A tyrosine on a short helix stood out at one edge of the site, beside strands and loops that mixed aromatic, polar and charged side chains. The target was a putative guanine nucleotide exchange factor from Pulicidae, and the binder was a helical minibinder of 92 residues. Every structure and every effect on binding described here was computed, not measured.

Target sequence: MSDTEEVQPLAKTNDASVLCTFCKSIFLQPRMAGGFVTNPTELPLMVQKFTEDTVIEQEYLRHFWSVNTLYDFENMGFTNTVRGIKYLVCADCEMGPVGYYDLSTKIAYIALKRIADN

Starting binder sequence: EEVEEVETEEDLERVFARFERAIDEARTEEELEEVVDRLFAWDEEFVEKRLGEESDNPQAAFAVFYEYSIFQARLMYRVLRRFRRKLRRRRQ

A model of the two together, with the target as the first chain:
Amino acid sequence: MSDTEEVQPLAKTNDASVLCTFCKSIFLQPRMAGGFVTNPTELPLMVQKFTEDTVIEQEYLRHFWSVNTLYDFENMGFTNTVRGIKYLVCADCEMGPVGYYDLSTKIAYIALKRIADN
Amino acid sequence: EEVEEVETEEDLERVFARFERAIDEARTEEELEEVVDRLFAWDEEFVEKRLGEESDNPQAAFAVFYEYSIFQARLMYRVLRRFRRKLRRRRQ
């Protein structure tokens, strides 16, 4: 994080609501994110309602809002644990993953490329 | 709440209903957080004991986890939604 402090004047928290790209449910109200994080992470491509027939491809993502407590989310669902994390999905339409929750730190990360901000 | 006793979706609903009642009975933010911590611990144990080593193969494990956990994600959301509403009322 210290290597990216020079970009902090741009964003330390979300200025607008964070929304599901598919159904527009609110994930976060304005200014609820705890910070902006750059951390290369592989996440499966977004799909609605994974099944055993779903082809899982990975995408590298780099930019996330961090969320310090799960209780700041609205309409966020969580999968079962996979290798120490839970994936985040829309609780209304089941589109996801939109991010992940790290069980060891209890910090959630929502990917900027997988949300709408209006 | 024994993980080995959960065999059906109805069993899962009973487990999560107990967590919902615990949230309703909690009187402090600390008590509410403890209920959620227990829920996540229960969920982690369930994954470990019932889904086993399939979770080590990301392609197969994620498909199984995601489909199986759709049901749990909705139950988990219900519990967290109740908790958040209760915290909001206390802060008013």

Each design was made from the best binder so far, the incumbent, and compared with it. Replacements always refer to the binder.

The first design, E44A, removed a carboxylate from helix 2. The starting binder had no reliable placement on the target, so no partners could be assigned to its E44. Computed binding stayed about level, and the alanine could not be placed either.

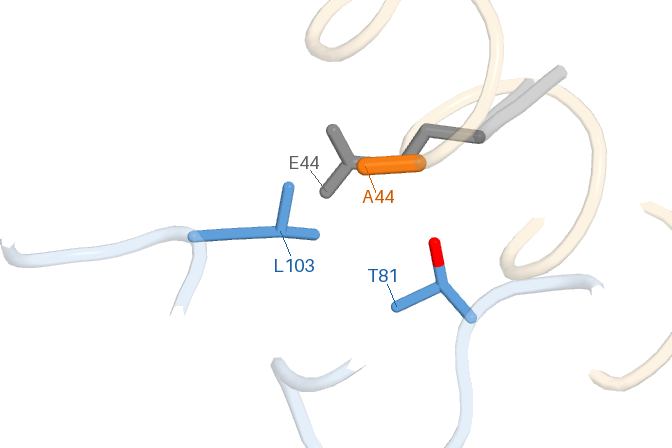
E44A near target T81 and L103, with the old side chain gray, the new one orange and target residues blue. These views use one predicted model apiece and draw its polar contacts as dashes; only those that persist from model to model count as bonds in the text.

R74H exchanged a long, positive side chain of unknown contacts in helix 4 for a compact imidazole. The calculation was indifferent, and the binder's position remained uncertain.

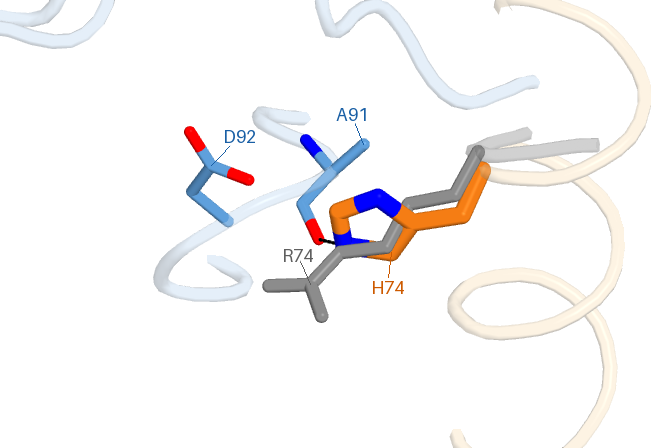
R74H near target A91 and D92, with the old binder laid onto the new pose.

V36L+F40W+Y68L enlarged two hydrophobic residues in helix 2 and removed an aromatic ring from helix 3, none with known partners. The set was expected neither to help nor to hurt, and no defined interface appeared.

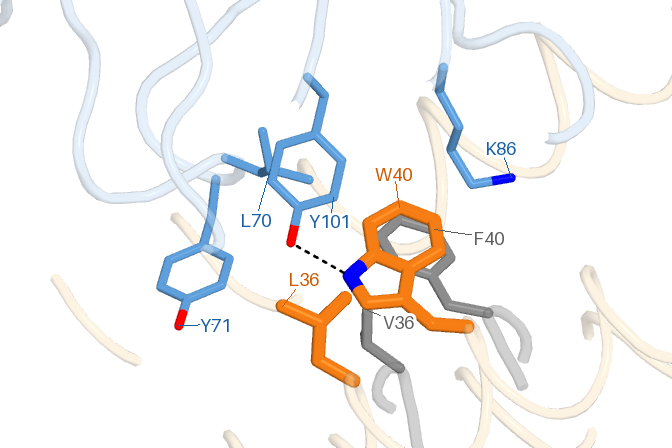
F40W and V36L with target L70, Y71, K86 and Y101.

Q59S shortened a polar side chain in helix 3, again without assignable contacts. Computed binding hardly moved, and the serine's surroundings were just as unclear.

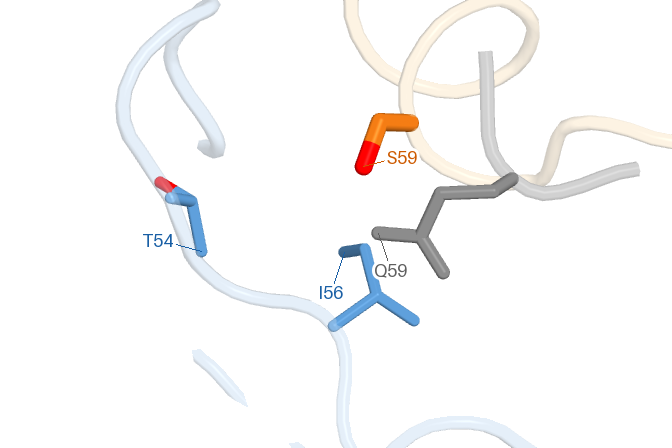
Q59S near target T54 and I56, with the old binder superposed on the new pose.

D56Y+I70K+Q72R removed an acid from helix 3 and put two bases into helix 4, all at positions with unresolved contacts. The calculation disfavored this design. The added positive charge may have been unwelcome, but there was no trustworthy complex in which to check that idea.

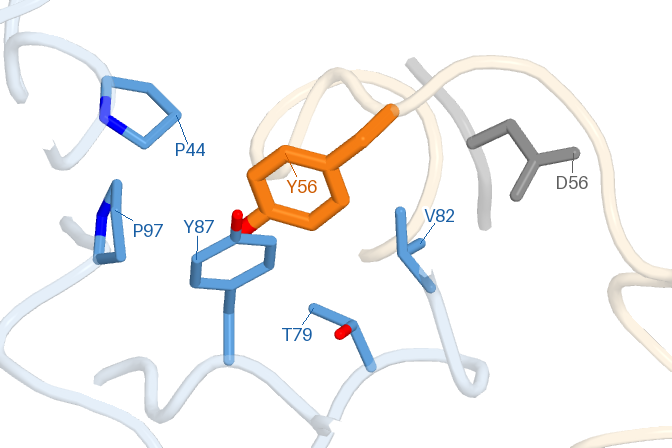
D56Y with target P44, T79, V82, Y87 and P97, the old binder overlaid on the new pose.

E44Q+P58L+F62Y neutralized an acid in helix 2 and, in helix 3, removed a proline and added a ring hydroxyl. What the old residues touched was unknown. The prediction was essentially unchanged, and the docking stayed ambiguous.

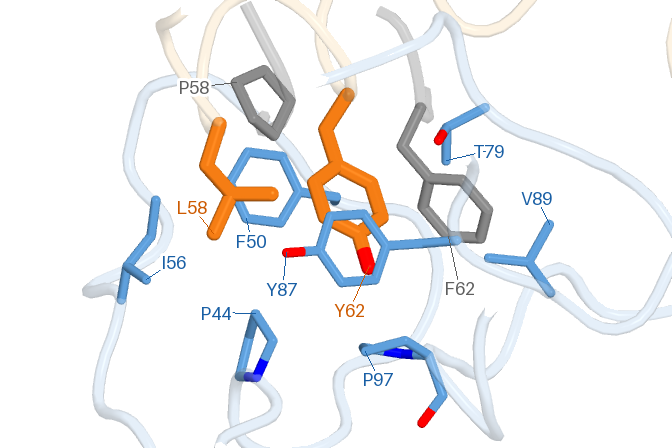
F62Y and P58L near target P44, F50, I56 and Y87, the old binder overlaid on the new pose.

D56A+Y66E+E67M rearranged the charged and nonpolar residues of helix 3, whose partners were undetermined. Computed binding went down. With no dependable pose, contacts could not explain the drop.

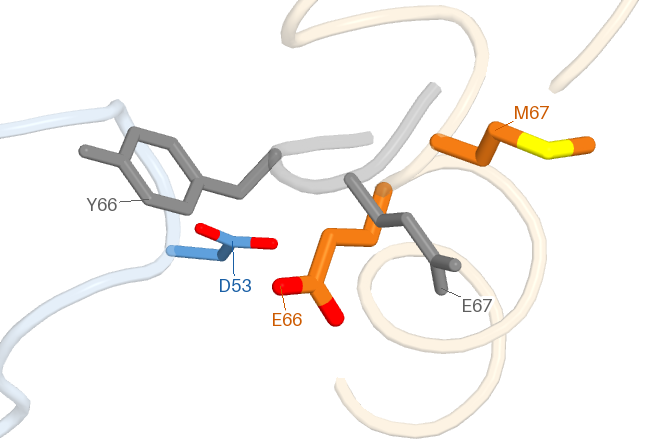
Y66E and E67M with target D53, the old binder superposed on the new pose.

A63N put an amide in place of a helix 3 methyl group that had no known partner. It made no appreciable difference to the calculation and left the binder unplaced.

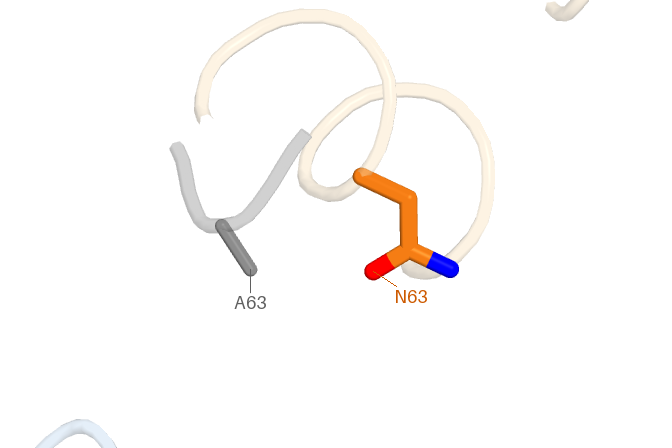
A63N, with the old binder laid onto the new pose and no target residue close enough to draw.

I70L moved the branch point of a hydrophobic side chain in helix 4, where contacts were likewise undefined. Computed binding held steady, and no clear pose emerged.

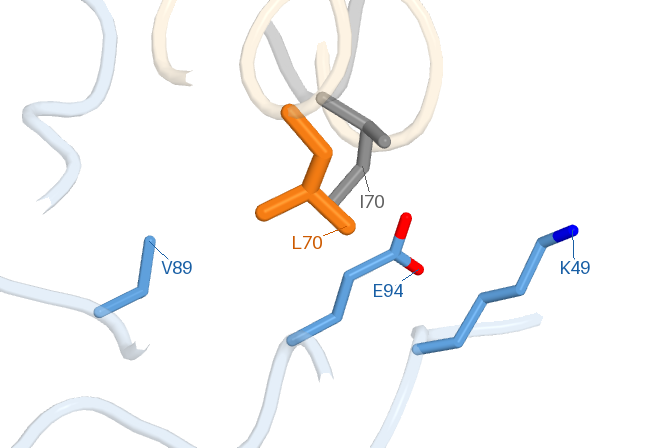
I70L near target K49, V89 and E94.

Q72I+A73S reversed the polarity of two helix 4 neighbors, neither with an established contact. The calculation showed no preference and gave no firm placement, so the starting binder was still the incumbent.

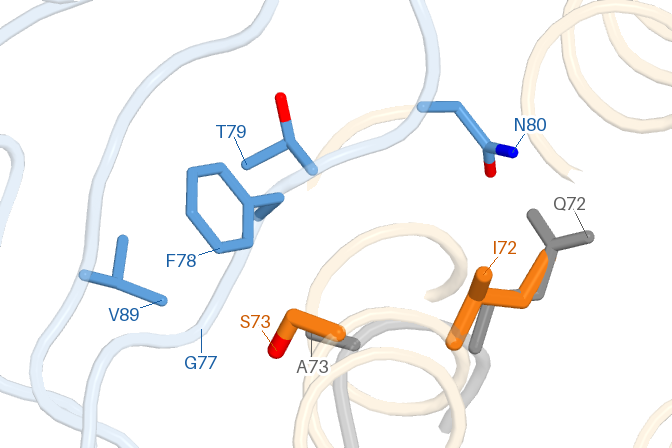
A73S and Q72I with target G77, F78, T79, N80 and V89.

D37E+A63R+M76Q lengthened an acid in helix 2, added an arginine to helix 3 and exchanged a methionine for an amide in helix 4. The old residues had no assignable partners. Computed binding went up sharply, and this design became the incumbent.

Contacts could now be read. Binder R63 hydrogen-bonded to the backbone of target T54, binder Q76 grazed target F78, T79, N80 and K86, and binder E37 made no consistent contact. Arginine may have reached a backbone that alanine and the earlier asparagine could not, while glutamine plausibly suited its partly polar surroundings. Because the three replacements arrived together, none could be credited alone.

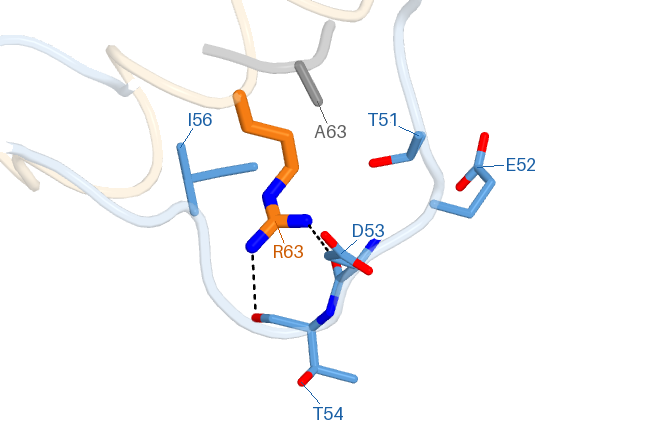
A63R beside target T51, E52, D53, T54 and I56.

P58D+F83A changed a helix 3 proline that rested against target R83 and a helix 4 phenylalanine that lay against target Y71. The pair was favored by the calculation and carried forward. Binder D58 formed a salt bridge with target R83, although it also came near the like charge of target E42, and binder A83 still touched target Y71. The new charge pair may have outweighed the repulsion, and a methyl group seemed sufficient beside the tyrosine, but the two effects were not separated.

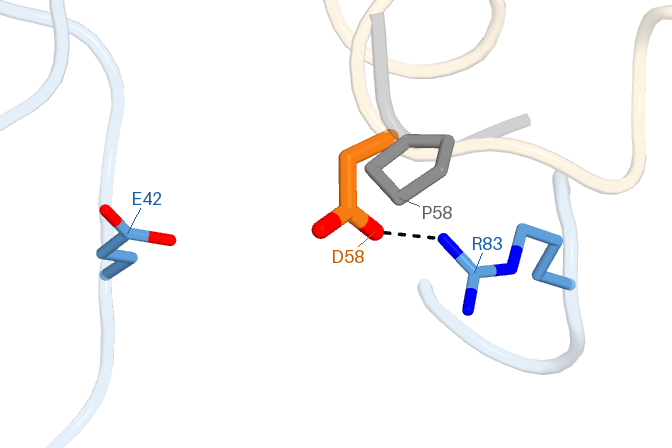
P58D with target E42 and R83.

E37I+Y68R replaced the helix 2 glutamate, by then salt-bridged to target K106, and a helix 3 tyrosine that only brushed target N80. This combination was expected to hurt badly and was dropped. Neither new side chain held a contact with the target. Binder V36 gained target Y71 and binder F65 gained target N80 and V82, while binder V47 and V64 lost target V82 and binder F62 lost target Q58. Isoleucine cannot pair with a lysine, so the missing salt bridge was a likely contributor, though the arginine could also have disturbed the packing.

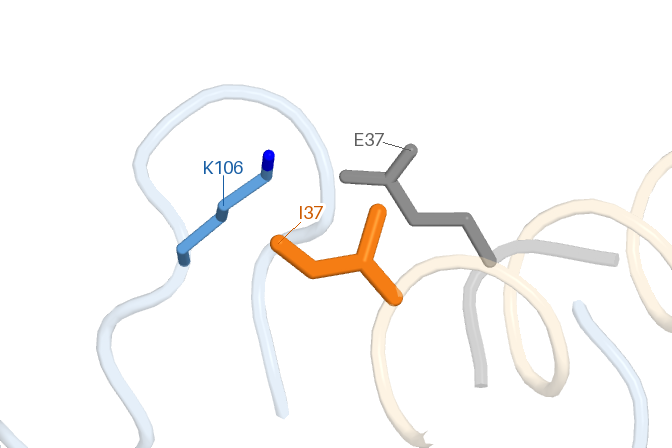
E37I beside target K106.

In F62Y+I70M, the old helix 3 phenylalanine lay against target P44, I56, Q58 and Y87, and the old helix 4 isoleucine against target E94. Computed binding was about the same, and the incumbent stayed. Binder Y62 gained a hydrogen bond to target E42 and kept the ring's other partners except target Y87. Binder M70 only skimmed target E94, and binder V47 lost target V82. The added hydrogen bond may simply have been offset by poorer packing.

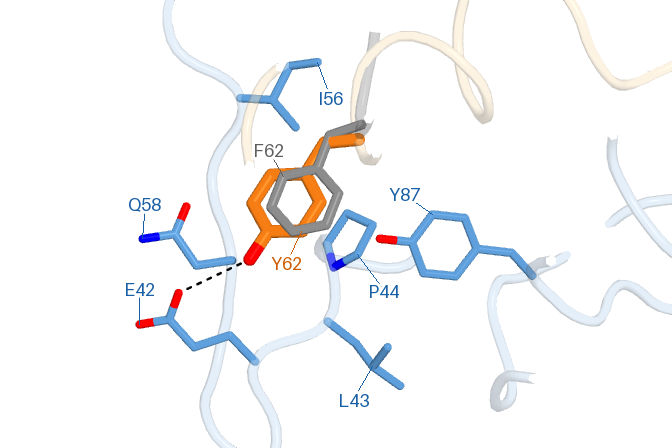
F62Y among target E42, L43, P44, I56, Q58 and Y87.

A73V enlarged a helix 4 alanine that touched target T79. Computed binding rose, and the valine was kept. It spread across target G77, F78 and T79. Glycine has no side chain and leaves room above a strand, which the two extra methyl groups probably filled. The earlier serine here offered no such nonpolar bulk, although it was tried with another replacement and without a defined pose.

The binder also shifted. Its F40 gained target Y101 and L103, and its R74 approached the like charge of target K49. Binder D43 lost a backbone hydrogen bond to target N80, and binder F62 and V64 left target Q58 and V82, respectively. The gain belonged to one replacement, but may have come partly through this reseating.

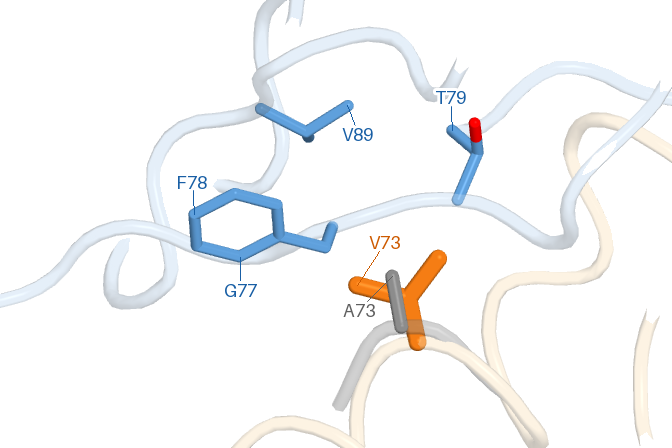
A73V with target G77, F78, T79 and V89.

Q59N shortened a helix 3 amide that had no lasting contact with the target. The calculation treated it as neutral, and it was not retained. Asparagine found no partner either, consistent with a position that contributed little to the interface.

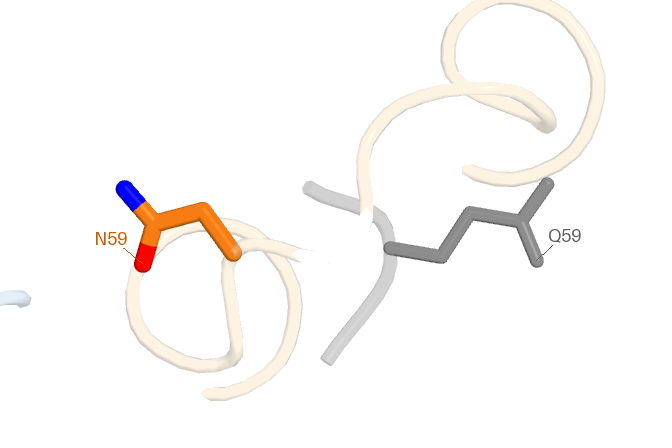
Q59N, with the old binder overlaid on the new pose and no target residue within drawing range.

F62Y+L87I revisited the helix 3 phenylalanine, now without a regular partner, and altered a helix 4 leucine that leaned on target Y71. No real change in binding was predicted, so the incumbent stood. Binder Y62 made no persistent contact, and binder I87 still met target Y71. Either aliphatic isomer apparently served against that ring.

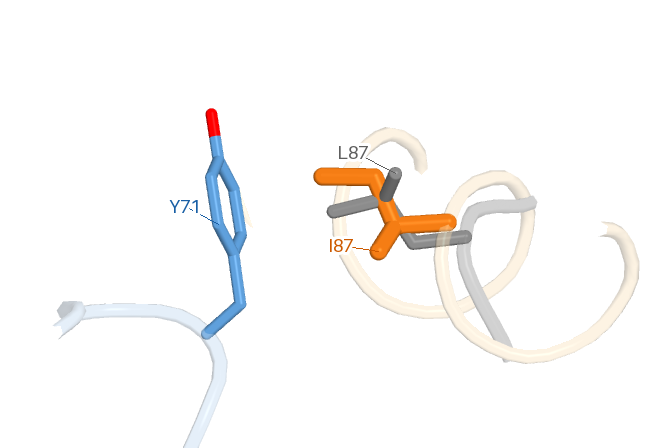
L87I beside target Y71.

D56A+A61M+V73M changed two residues in helix 3 and one in helix 4. Binder D56 had no stable contact, binder A61 lightly touched target E52, and binder V73 covered target G77, F78 and T79. The design was strongly disfavored by the calculation and set aside.

Binder A56 still had no partner, binder M61 met target V82 and R83, and binder Q59 gained packing and a hydrogen bond at target I56. Binder M73 kept target G77 and F78 but left T79 for V89 and E94. New contacts were thus no guarantee of better computed binding. Methionine may have been too long for a space that alanine underfilled and valine fitted, although the other two replacements could share the blame.

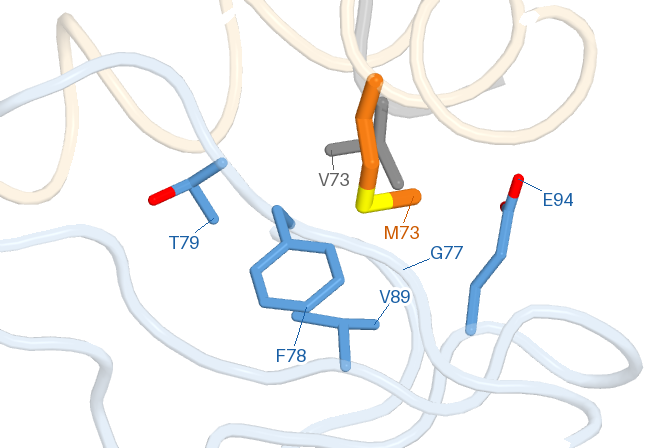
V73M with target G77, F78, T79, V89 and E94.

D43E+R84Q+L87F involved two regions. In helix 2, binder D43 lay against target N80, hydrogen-bonded to the backbone and side chain of target T81, and formed a salt bridge with target K86. In helix 4, binder R84 and L87 both touched target Y71, and the arginine also bonded to the backbone of target F73 and paired with target E74. Computed binding fell steeply, leaving the incumbent in place.

Binder E43 retained only a glancing contact with target N80. Binder Q84 kept target Y71 and bonded to the backbones of target L70 and F73, but had no salt bridge, while binder F87 stayed on target Y71. The pose moved: binder F40 traded target Y101 and L103 for F78, binder Q72 lost its hydrogen bond to target N80, and binder V36 and E44 picked up target Y71 and N80, respectively. An extra methylene probably put the carboxylate out of register, and a neutral amide could not replace a charge pair, but neither effect was isolated from the bulkier ring.

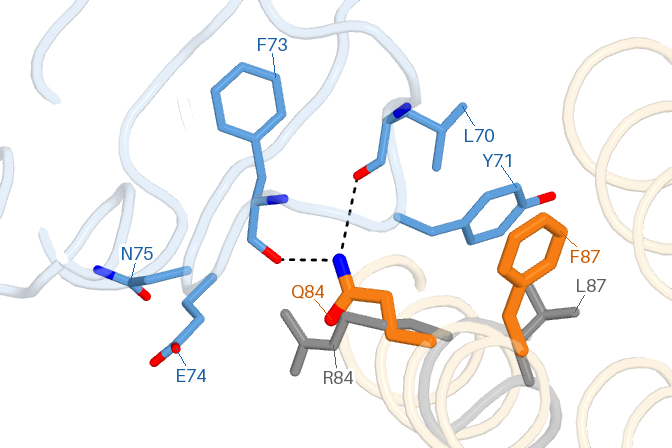
R84Q and L87F with target L70, Y71, F73, E74 and N75.

The best design overall was the one completed by A73V, carrying D37E+P58D+A63R+A73V+M76Q+F83A. Its computed binding was far above that of the start, and its interface was predicted with confidence.

Final binder sequence: EEVEEVETEEDLERVFARFERAIDEARTEEELEEVVERLFAWDEEFVEKRLGEESDNDQAAFRVFYEYSIFQVRLQYRVLRRARRKLRRRRQ

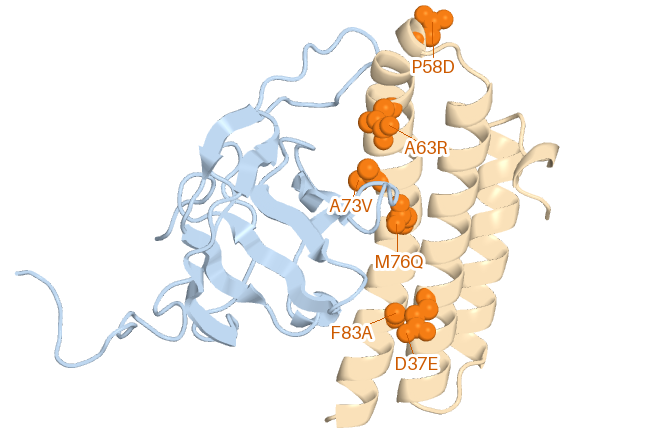
The whole final complex, with the target pale blue, the binder pale orange and side chains that differ from the start as orange spheres.

The predictions favored a binder whose helix 4 followed the target from its G77 strand to Y71. At binder position 73, a compact, branched hydrophobe was the only gain traced to a single replacement. Nearby, binder Q76 hydrogen-bonded to target K86 and the backbone of target F78, binder L80 covered that phenylalanine, and binder Y77 met target N75, M76 and A91. Target Y71 accepted alanine at binder position 83 and leucine or isoleucine at 87. Arginines answered the target's acids, with binder R84 and R88 at target E74 and binder R74 at target E94.

On helix 2, the favored arrangement placed binder E37 against target K106, the short acid of binder D43 at target T81 and K86, and the ring of binder F40 among target L70, K86, Y101 and L103. Binder Q72 and the backbone of binder Y66 and E67 hydrogen-bonded to target N80. Most of these roles rested on modelled contacts alone. The calculation strongly disfavored designs that removed the charge at binder position 37 or 84, lengthened the acid at 43, or put methionine at 73. Each was tried only in combination, but together they argued for preserving the charge pairs and matching side-chain length to the space available.